User: What surface does this nanobody cover on its target, a stress-response A/B barrel domain-containing protein from Aspergillaceae?

Target: MQVTHIVLLQFNPDVTPMERQNIANKIKALREECLWPETSKPYIVSIKGGADVSVEGLQNGISHAFVFVFENIEHRDYFVKSDPAHLLLLQGVKSSLAKVQVVDFVDGEVA

Starting nanobody: QVQLQESGGGLVQPGGSLRLSCAASGLTLSKYHASWYRQAPGKERELVATTLPRSGSTQYADSVKGRFTISRDNAKNTVSLQMNSLKPEDTAVYYCNLHRERSGRLQEYWGQGTQVTVSS

This is the structural model for those sequences.
Amino acid sequence: MQVTHIVLLQFNPDVTPMERQNIANKIKALREECLWPETSKPYIVSIKGGADVSVEGLQNGISHAFVFVFENIEHRDYFVKSDPAHLLLLQGVKSSLAKVQVVDFVDGEVA
Amino acid sequence: QVQLQESGGGLVQPGGSLRLSCAASGLTLSKYHASWYRQAPGKERELVATTLPRSGSTQYADSVKGRFTISRDNAKNTVSLQMNSLKPEDTAVYYCNLHRERSGRLQEYWGQGTQVTVSS
């Protein structure tokens, strides 16, 4: 069953708009850079994301969101725990982020 | 019994070079991601370089791109890290790591580490 992986983030105040765009580009590039070990092919179904454009005032400091779709739990687990492209991105950007929230779900699984 | 043995560390001047080697036994290297990590005193362990099992594709931390080169020799079951233009910031214990994931199970092995010291 597909897994939806939601990343909500807030940049530190000193991160410039150009740096924010660069980081966002790197996150979206993971679609092509994250390769499955046995096939050496991309395994992330999709990545969508961008700056918050909500109008309700409920973003609670979050400025950007990224939504990943994985074909299954095994792919999501590999991405989070082991994928070197993902790990290198996290290592390089962690000092630029003031807040990160992550929620994962399988569509229709509510209890 | 799986064992990873690093070698090639030492003391070097800034701008110098070192070549680290990791000899693996008890497994078939070609089936694993091969990576080098490093850890400086008081800091978290960080990924430095990795090479993928099938394609041989390489990935590097931004801090070492253009200076470090990871390579593997599957026939000799060894992974190497050529480190050029070394800086004091590269001072750390360097660890060889091999991993793969099958059916949701991570198989991961670490070496004991080799010290690299870059000082003027």

Model: It covers a target loop carrying Leu35, Pro37 and Glu38, and a largely nonpolar helical patch including Tyr78, Pro84, Ala85 and Leu88. The nanobody's CDR loops and framework both take part, with framework Glu44 and Asp62 forming salt bridges to the target's Lys94 and Lys26. Numbering is sequential along each chain, not an antibody scheme. All structures and outcomes here are computational predictions, untested by experiment.

User: In the model, does P53S in CDR2 tighten or loosen the complex?

Model: Neither; the modelled complex is about as tight. The binder's Pro53 rests against the target's Pro37, but the serine variant has no reliable pose, so its contacts can't be read. The starting design remains the current lead.

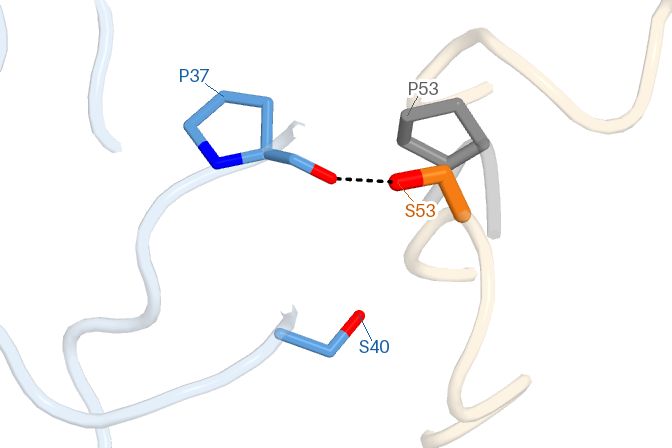
P53S near the target's Pro37 and Ser40, with the old side chain gray, the new one orange and target residues blue. Here and below, any dashes link polar atoms that lie close in one sampled model; only those that persist from model to model count as bonds in the text.

User: How does T50L, also in CDR2, compare with the current lead?

Model: It probably underperforms it. The binder's Thr50 sits against the target's Pro84. Leucine may be too large there, though the variant's placement is too uncertain to show that.

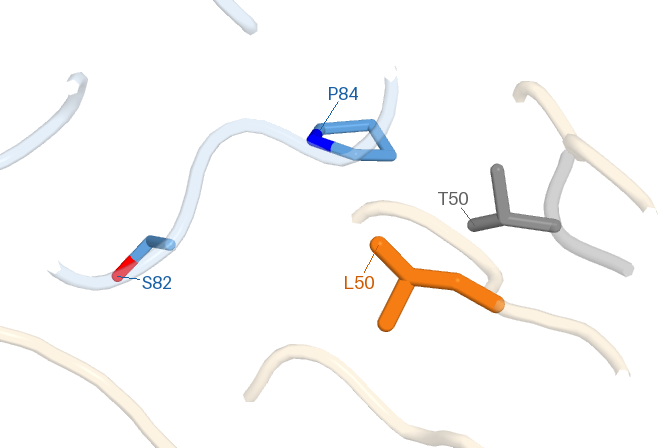
T50L near the target's Ser82 and Pro84.

User: Is E101I in CDR3 tolerated without loss of affinity?

Model: Yes, and predicted affinity even improves greatly. Glu101 lies against the target's Tyr78, whereas isoleucine meets Lys81 and Ser82, and the binder's His99 gains a hydrogen bond to that serine. Removing a negative charge near the target's acidic Glu74 and Asp77 plausibly helps. This variant becomes the current lead.

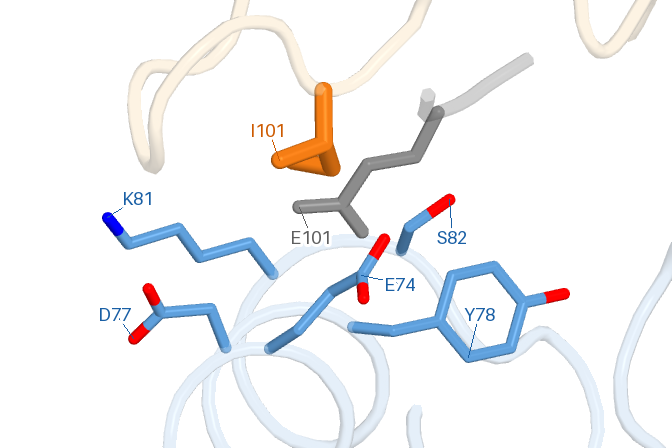
E101I with the target's Glu74, Asp77, Tyr78, Lys81 and Ser82.

User: Does the variant with L52Y and R54K in CDR2 bind less well than the current lead?

Model: No, it is predicted to bind better. Leu52 presses on the target's Pro84, while tyrosine only grazes Glu33, Pro84 and Ala85. Arg54 skims the target's Pro37 and Glu38, while lysine hydrogen-bonds to the Glu38 backbone. The pose shifts, and the binder's His99 replaces His33 as hydrogen-bond partner to the target's Tyr78. Neither mutation can take sole credit, and both carry forward.

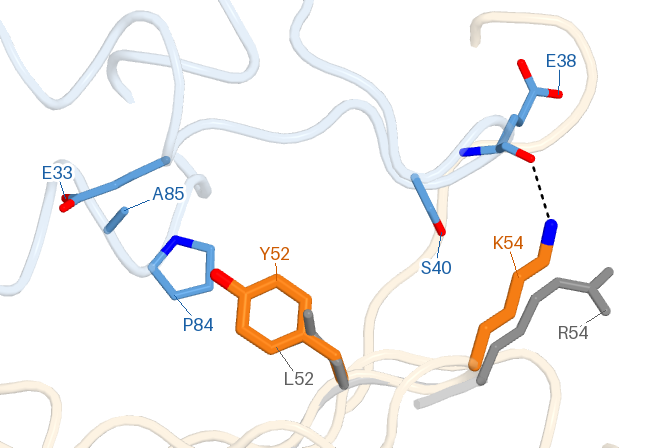
L52Y and R54K near the target's Glu33, Glu38, Pro84 and Ala85, with the old binder laid onto the new pose.

User: Real talk, is S103N in CDR3 bad news for binding?

Model: No, the prediction is neutral. Both serine and asparagine hydrogen-bond to the target's Glu38 through their own backbone, so the side chain probably matters little. Ser103 stays.

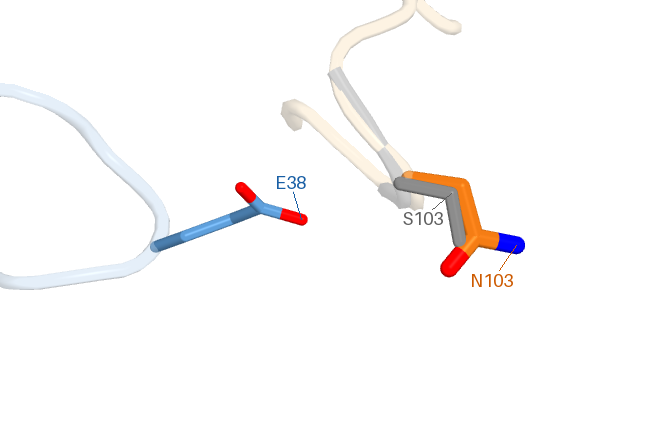
S103N beside the target's Glu38.

User: Is Y52F with I101P predicted to strengthen or weaken binding?

Model: To weaken it sharply. Phenylalanine settles on the target's Leu35 in place of tyrosine's glancing contacts. In the current lead's shifted pose, Ile101 touches the target's Trp36, Pro37, Glu38 and Tyr78, and proline keeps all but Glu38. The binder's Ser103 also loses its bond to Glu38, and Gln59 leaves the target's Leu88. Proline's constrained backbone may distort CDR3, but this pair can't isolate the cause.

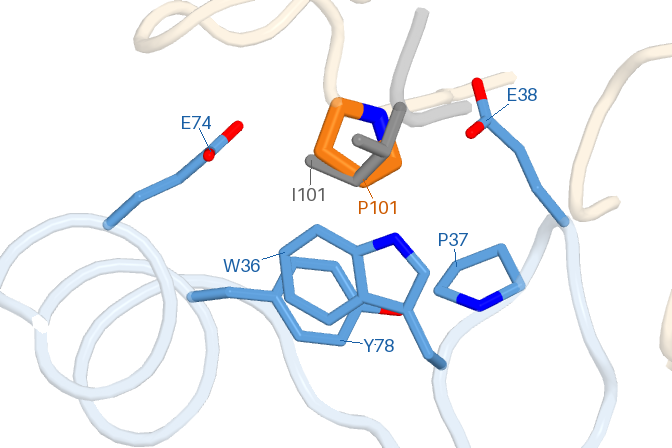
I101P with the target's Trp36, Pro37, Glu38, Glu74 and Tyr78.

User: Does the reversion I101E tighten or loosen the modelled complex?

Model: It loosens it greatly. Glutamate still reaches the target's Trp36, Pro37 and Tyr78, but both it and the binder's Ser103 lose touch with Glu38. A carboxylate probably fares poorly against nonpolar rings with another acid nearby, which fits the earlier gain from removing it.

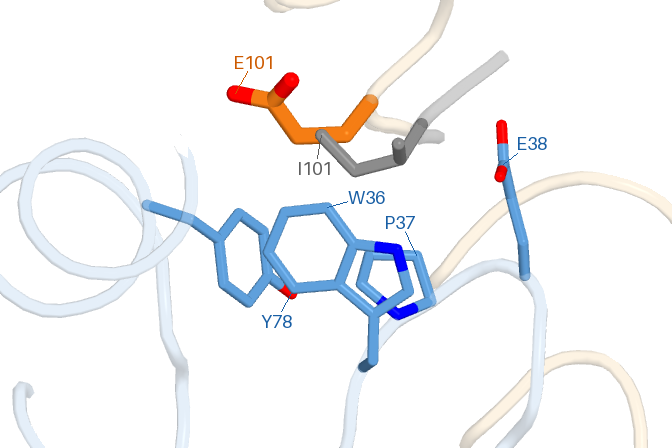
I101E with the target's Trp36, Pro37, Glu38 and Tyr78.

User: How does I101F measure up against the current lead?

Model: It probably matches it. The pose moves, and phenylalanine leaves the target's loop to lie along Asp77, Tyr78, Lys81 and Ser82. The binder's His33 takes the Tyr78 hydrogen bond back from His99. One set of contacts seems to compensate for the other, and Ile101 stays.

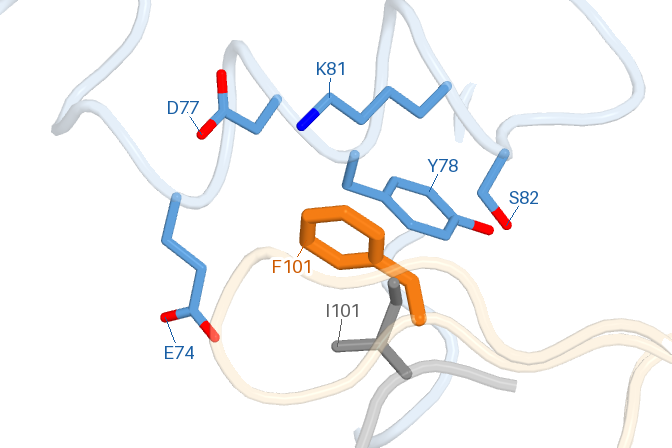
I101F with the target's Asp77, Tyr78, Lys81 and Ser82, with the old binder laid onto the new pose.

User: Are I101Y and G104H in CDR3 tolerated together?

Model: No, predicted affinity is lost. Tyrosine keeps isoleucine's contacts with the target's Trp36, Pro37 and Tyr78, trading Glu38 for Glu74. Gly104 brushes the target's Glu38 and Glu74, and histidine only the latter. These small differences don't explain the loss or show which mutation causes it.

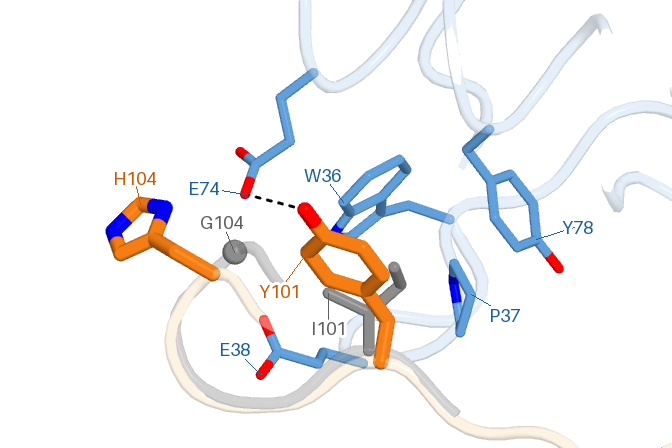
I101Y and G104H with the target's Trp36, Pro37, Glu38, Glu74 and Tyr78.

User: Made on the current lead, does the T50L variant bind less well?

Model: Yes, the prediction is weaker binding. Leucine touches the target's Pro84 as threonine does, but the pose shifts. The binder's Leu47 comes off Pro84, and His99 gives up the target's Tyr78 to His33. The extra bulk plausibly pushes the binder out of its fit.

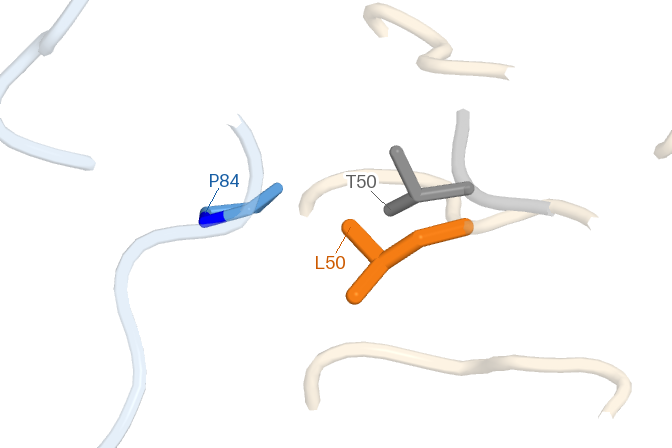
T50L against the target's Pro84.

User: Is T50R bad news for binding?

Model: Yes, predicted binding suffers badly. Thr50's contact with the target's Pro84 gives way to a complex with no dependable pose. Taken with leucine, this suggests that space is tight, and burying a charge would add to the cost.

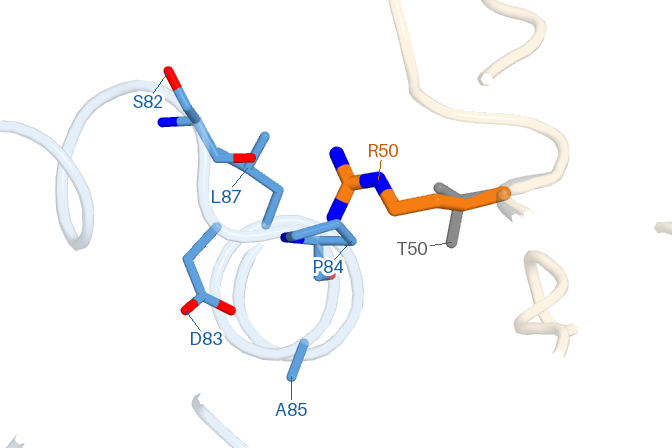
T50R near the target's Ser82, Asp83, Pro84, Ala85 and Leu87, with the variant laid onto the earlier design's pose.

User: Is H33V in CDR1 expected to strengthen or weaken binding?

Model: It is expected to strengthen it. Histidine and valine both rest on the target's Pro37, but with valine the binder's Tyr52 settles on the target's Leu35 and Pro84, and Lys54 on Thr39. The binder's Gln59 loses the target's Leu88, and Ile101 and Ser103 lose Glu38. A compact nonpolar side chain may suit the proline ring and let CDR2 sit closer. This variant becomes the current lead.

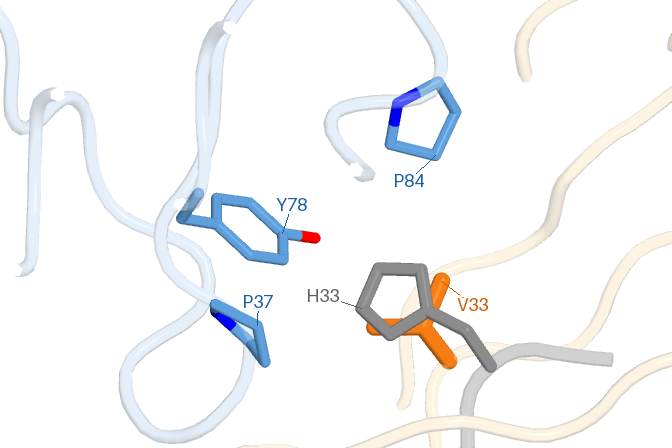
H33V with the target's Pro37, Tyr78 and Pro84.

User: In the model, does V33W with R102K in CDR3 tighten or loosen the complex?

Model: It loosens it. Tryptophan reaches beyond the target's Pro37 to Leu35 and Pro84, but the binder's Tyr52 loses those same two partners, and Lys54 loses the target's Thr39. Arginine and lysine at 102 both just skim the target's Glu38. Crowding by tryptophan is the likelier cause, though it isn't tested alone.

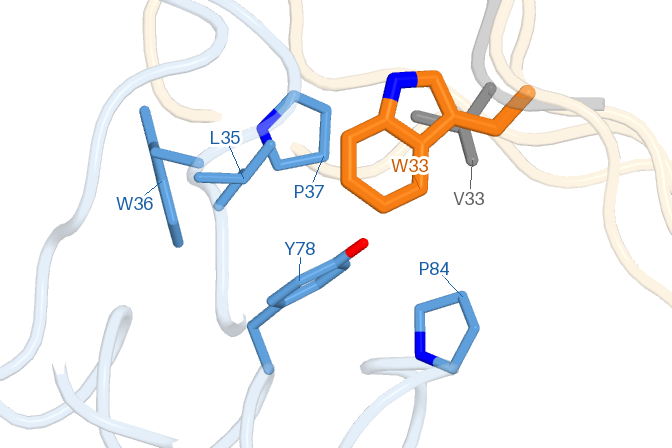
V33W with the target's Leu35, Trp36, Pro37, Tyr78 and Pro84.

User: How does R100M with R105Y, both in CDR3, compare with the current lead?

Model: It probably performs about as well. Methionine, like Arg100, only grazes the target's Pro37. Arg105 brushes the target's Glu74, while tyrosine makes no lasting contact. Both positions look peripheral, and the arginines stay.

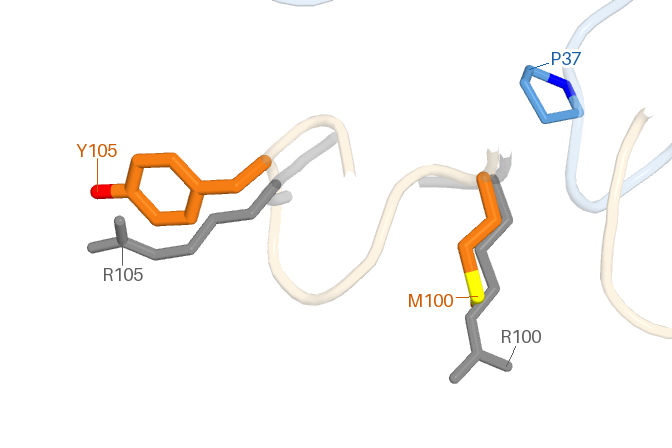
R100M and R105Y with the target's Pro37.

User: Are P53S and K54G tolerated together without loss of affinity?

Model: Yes, predicted affinity is about unchanged. Pro53 lightly touches the target's Pro37 and Ser40, and serine only Ser40. Glycine gives up Lys54's contact with the target's Thr39 but keeps the hydrogen bond to Ser40, which comes from the binder's backbone and needs no side chain. Neither mutation carries forward.

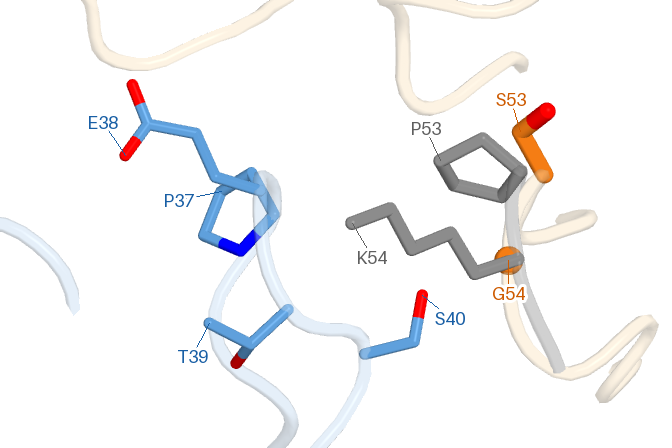
K54G and P53S with the target's Pro37, Glu38, Thr39 and Ser40.

User: Does the I101A variant bind less well than the current lead?

Model: No, just as well in the model. Alanine keeps the target's Trp36 and Pro37, loses Tyr78, and hydrogen-bonds to Glu38 through its backbone. The binder's Leu106 takes up the target's Tyr78 and Ser82, and the Gly104 backbone bonds to Glu74. CDR3 apparently compensates for the smaller side chain. Ile101 stays.

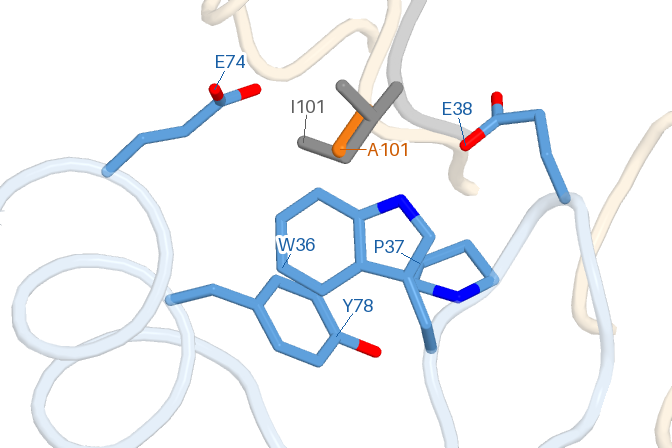
I101A with the target's Trp36, Pro37, Glu38, Glu74 and Tyr78.

User: Is Y52F on its own bad news for binding?

Model: No, it's predicted to be neutral, and Tyr52 stays. Either ring lies on the target's Leu35 and Pro84, although the binder's His99 slips off Pro84 in the variant. The hydroxyl seems dispensable. That points to I101P as the problem in the earlier pair, with the caveat that the current lead has changed since.

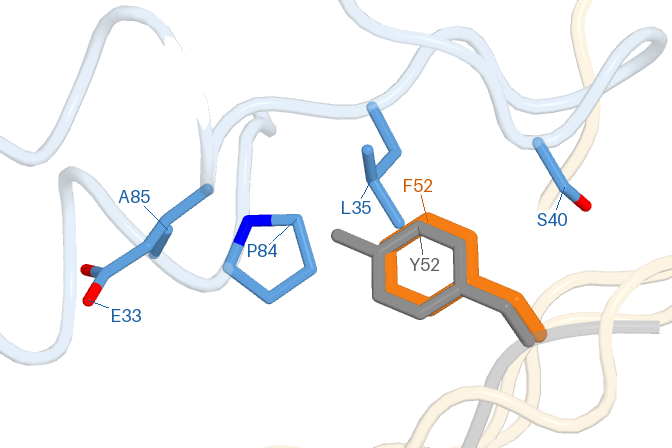
Y52F with the target's Glu33, Leu35, Ser40, Pro84 and Ala85.

User: Is V33T predicted to strengthen or weaken binding?

Model: It is predicted to weaken it. Threonine loses valine's contact with the target's Pro37 and only grazes Pro84, while the binder's Lys54 lets go of the target's Thr39 and Ser40. The two side chains are nearly the same shape, so replacing a methyl with a hydroxyl probably spoils a nonpolar contact.

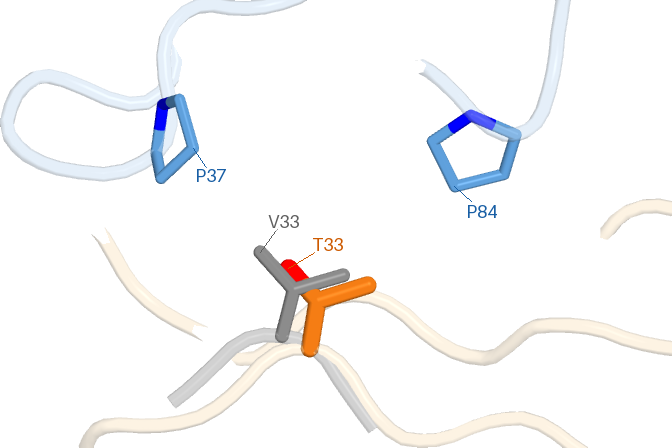
V33T with the target's Pro37 and Pro84.

User: Which design comes out best, and what does this target want from a binder?

Model: The best design carries H33V, L52Y, R54K and E101I. It has a confidently modelled interface and is predicted to bind far better than the starting nanobody.

Final nanobody: QVQLQESGGGLVQPGGSLRLSCAASGLTLSKYVASWYRQAPGKERELVATTYPKSGSTQYADSVKGRFTISRDNAKNTVSLQMNSLKPEDTAVYYCNLHRIRSGRLQEYWGQGTQVTVSS

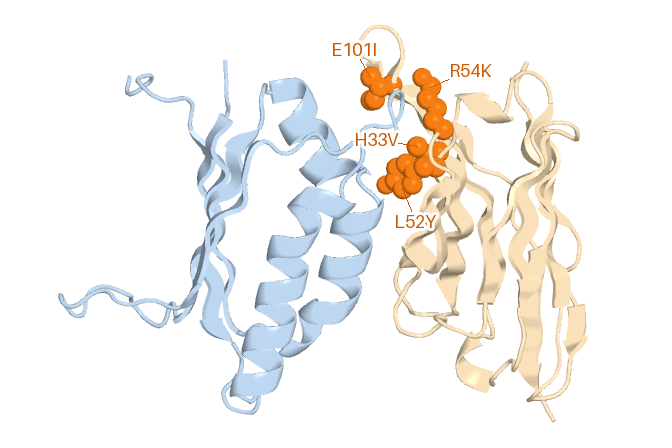
The final complex, with the target pale blue, the binder pale orange and side chains that differ from the start as orange spheres.

The predictions favor well-fitted nonpolar contacts around the target's Pro37 and Pro84. On the binder, that means compact, hydrophobic valine at 33 against Pro37, and a small residue such as threonine at 50 against Pro84. At 52, either tyrosine or phenylalanine can span the target's Leu35 and Pro84. Binder position 101, facing the target's Trp36, Pro37 and Tyr78, favors a nonpolar side chain but tolerates a range of sizes, with alanine and phenylalanine each matching isoleucine.

The binder's His99 hydrogen-bonds to the target's Tyr78, and Gln59 to the backbone of Glu33 and Ala85. In the framework, Leu47 covers the target's Pro84 and Leu88, while Glu44 and Asp62 pair with Lys94 and Lys26. None of these is mutated, so their importance is inferred from the structure alone. Binder positions 53, 54, 100, 103 and 105 accept substitutions with little predicted effect.

The predictions argue against glutamate and probably proline at binder position 101, larger or charged residues at 50, and polar or probably very bulky ones at 33.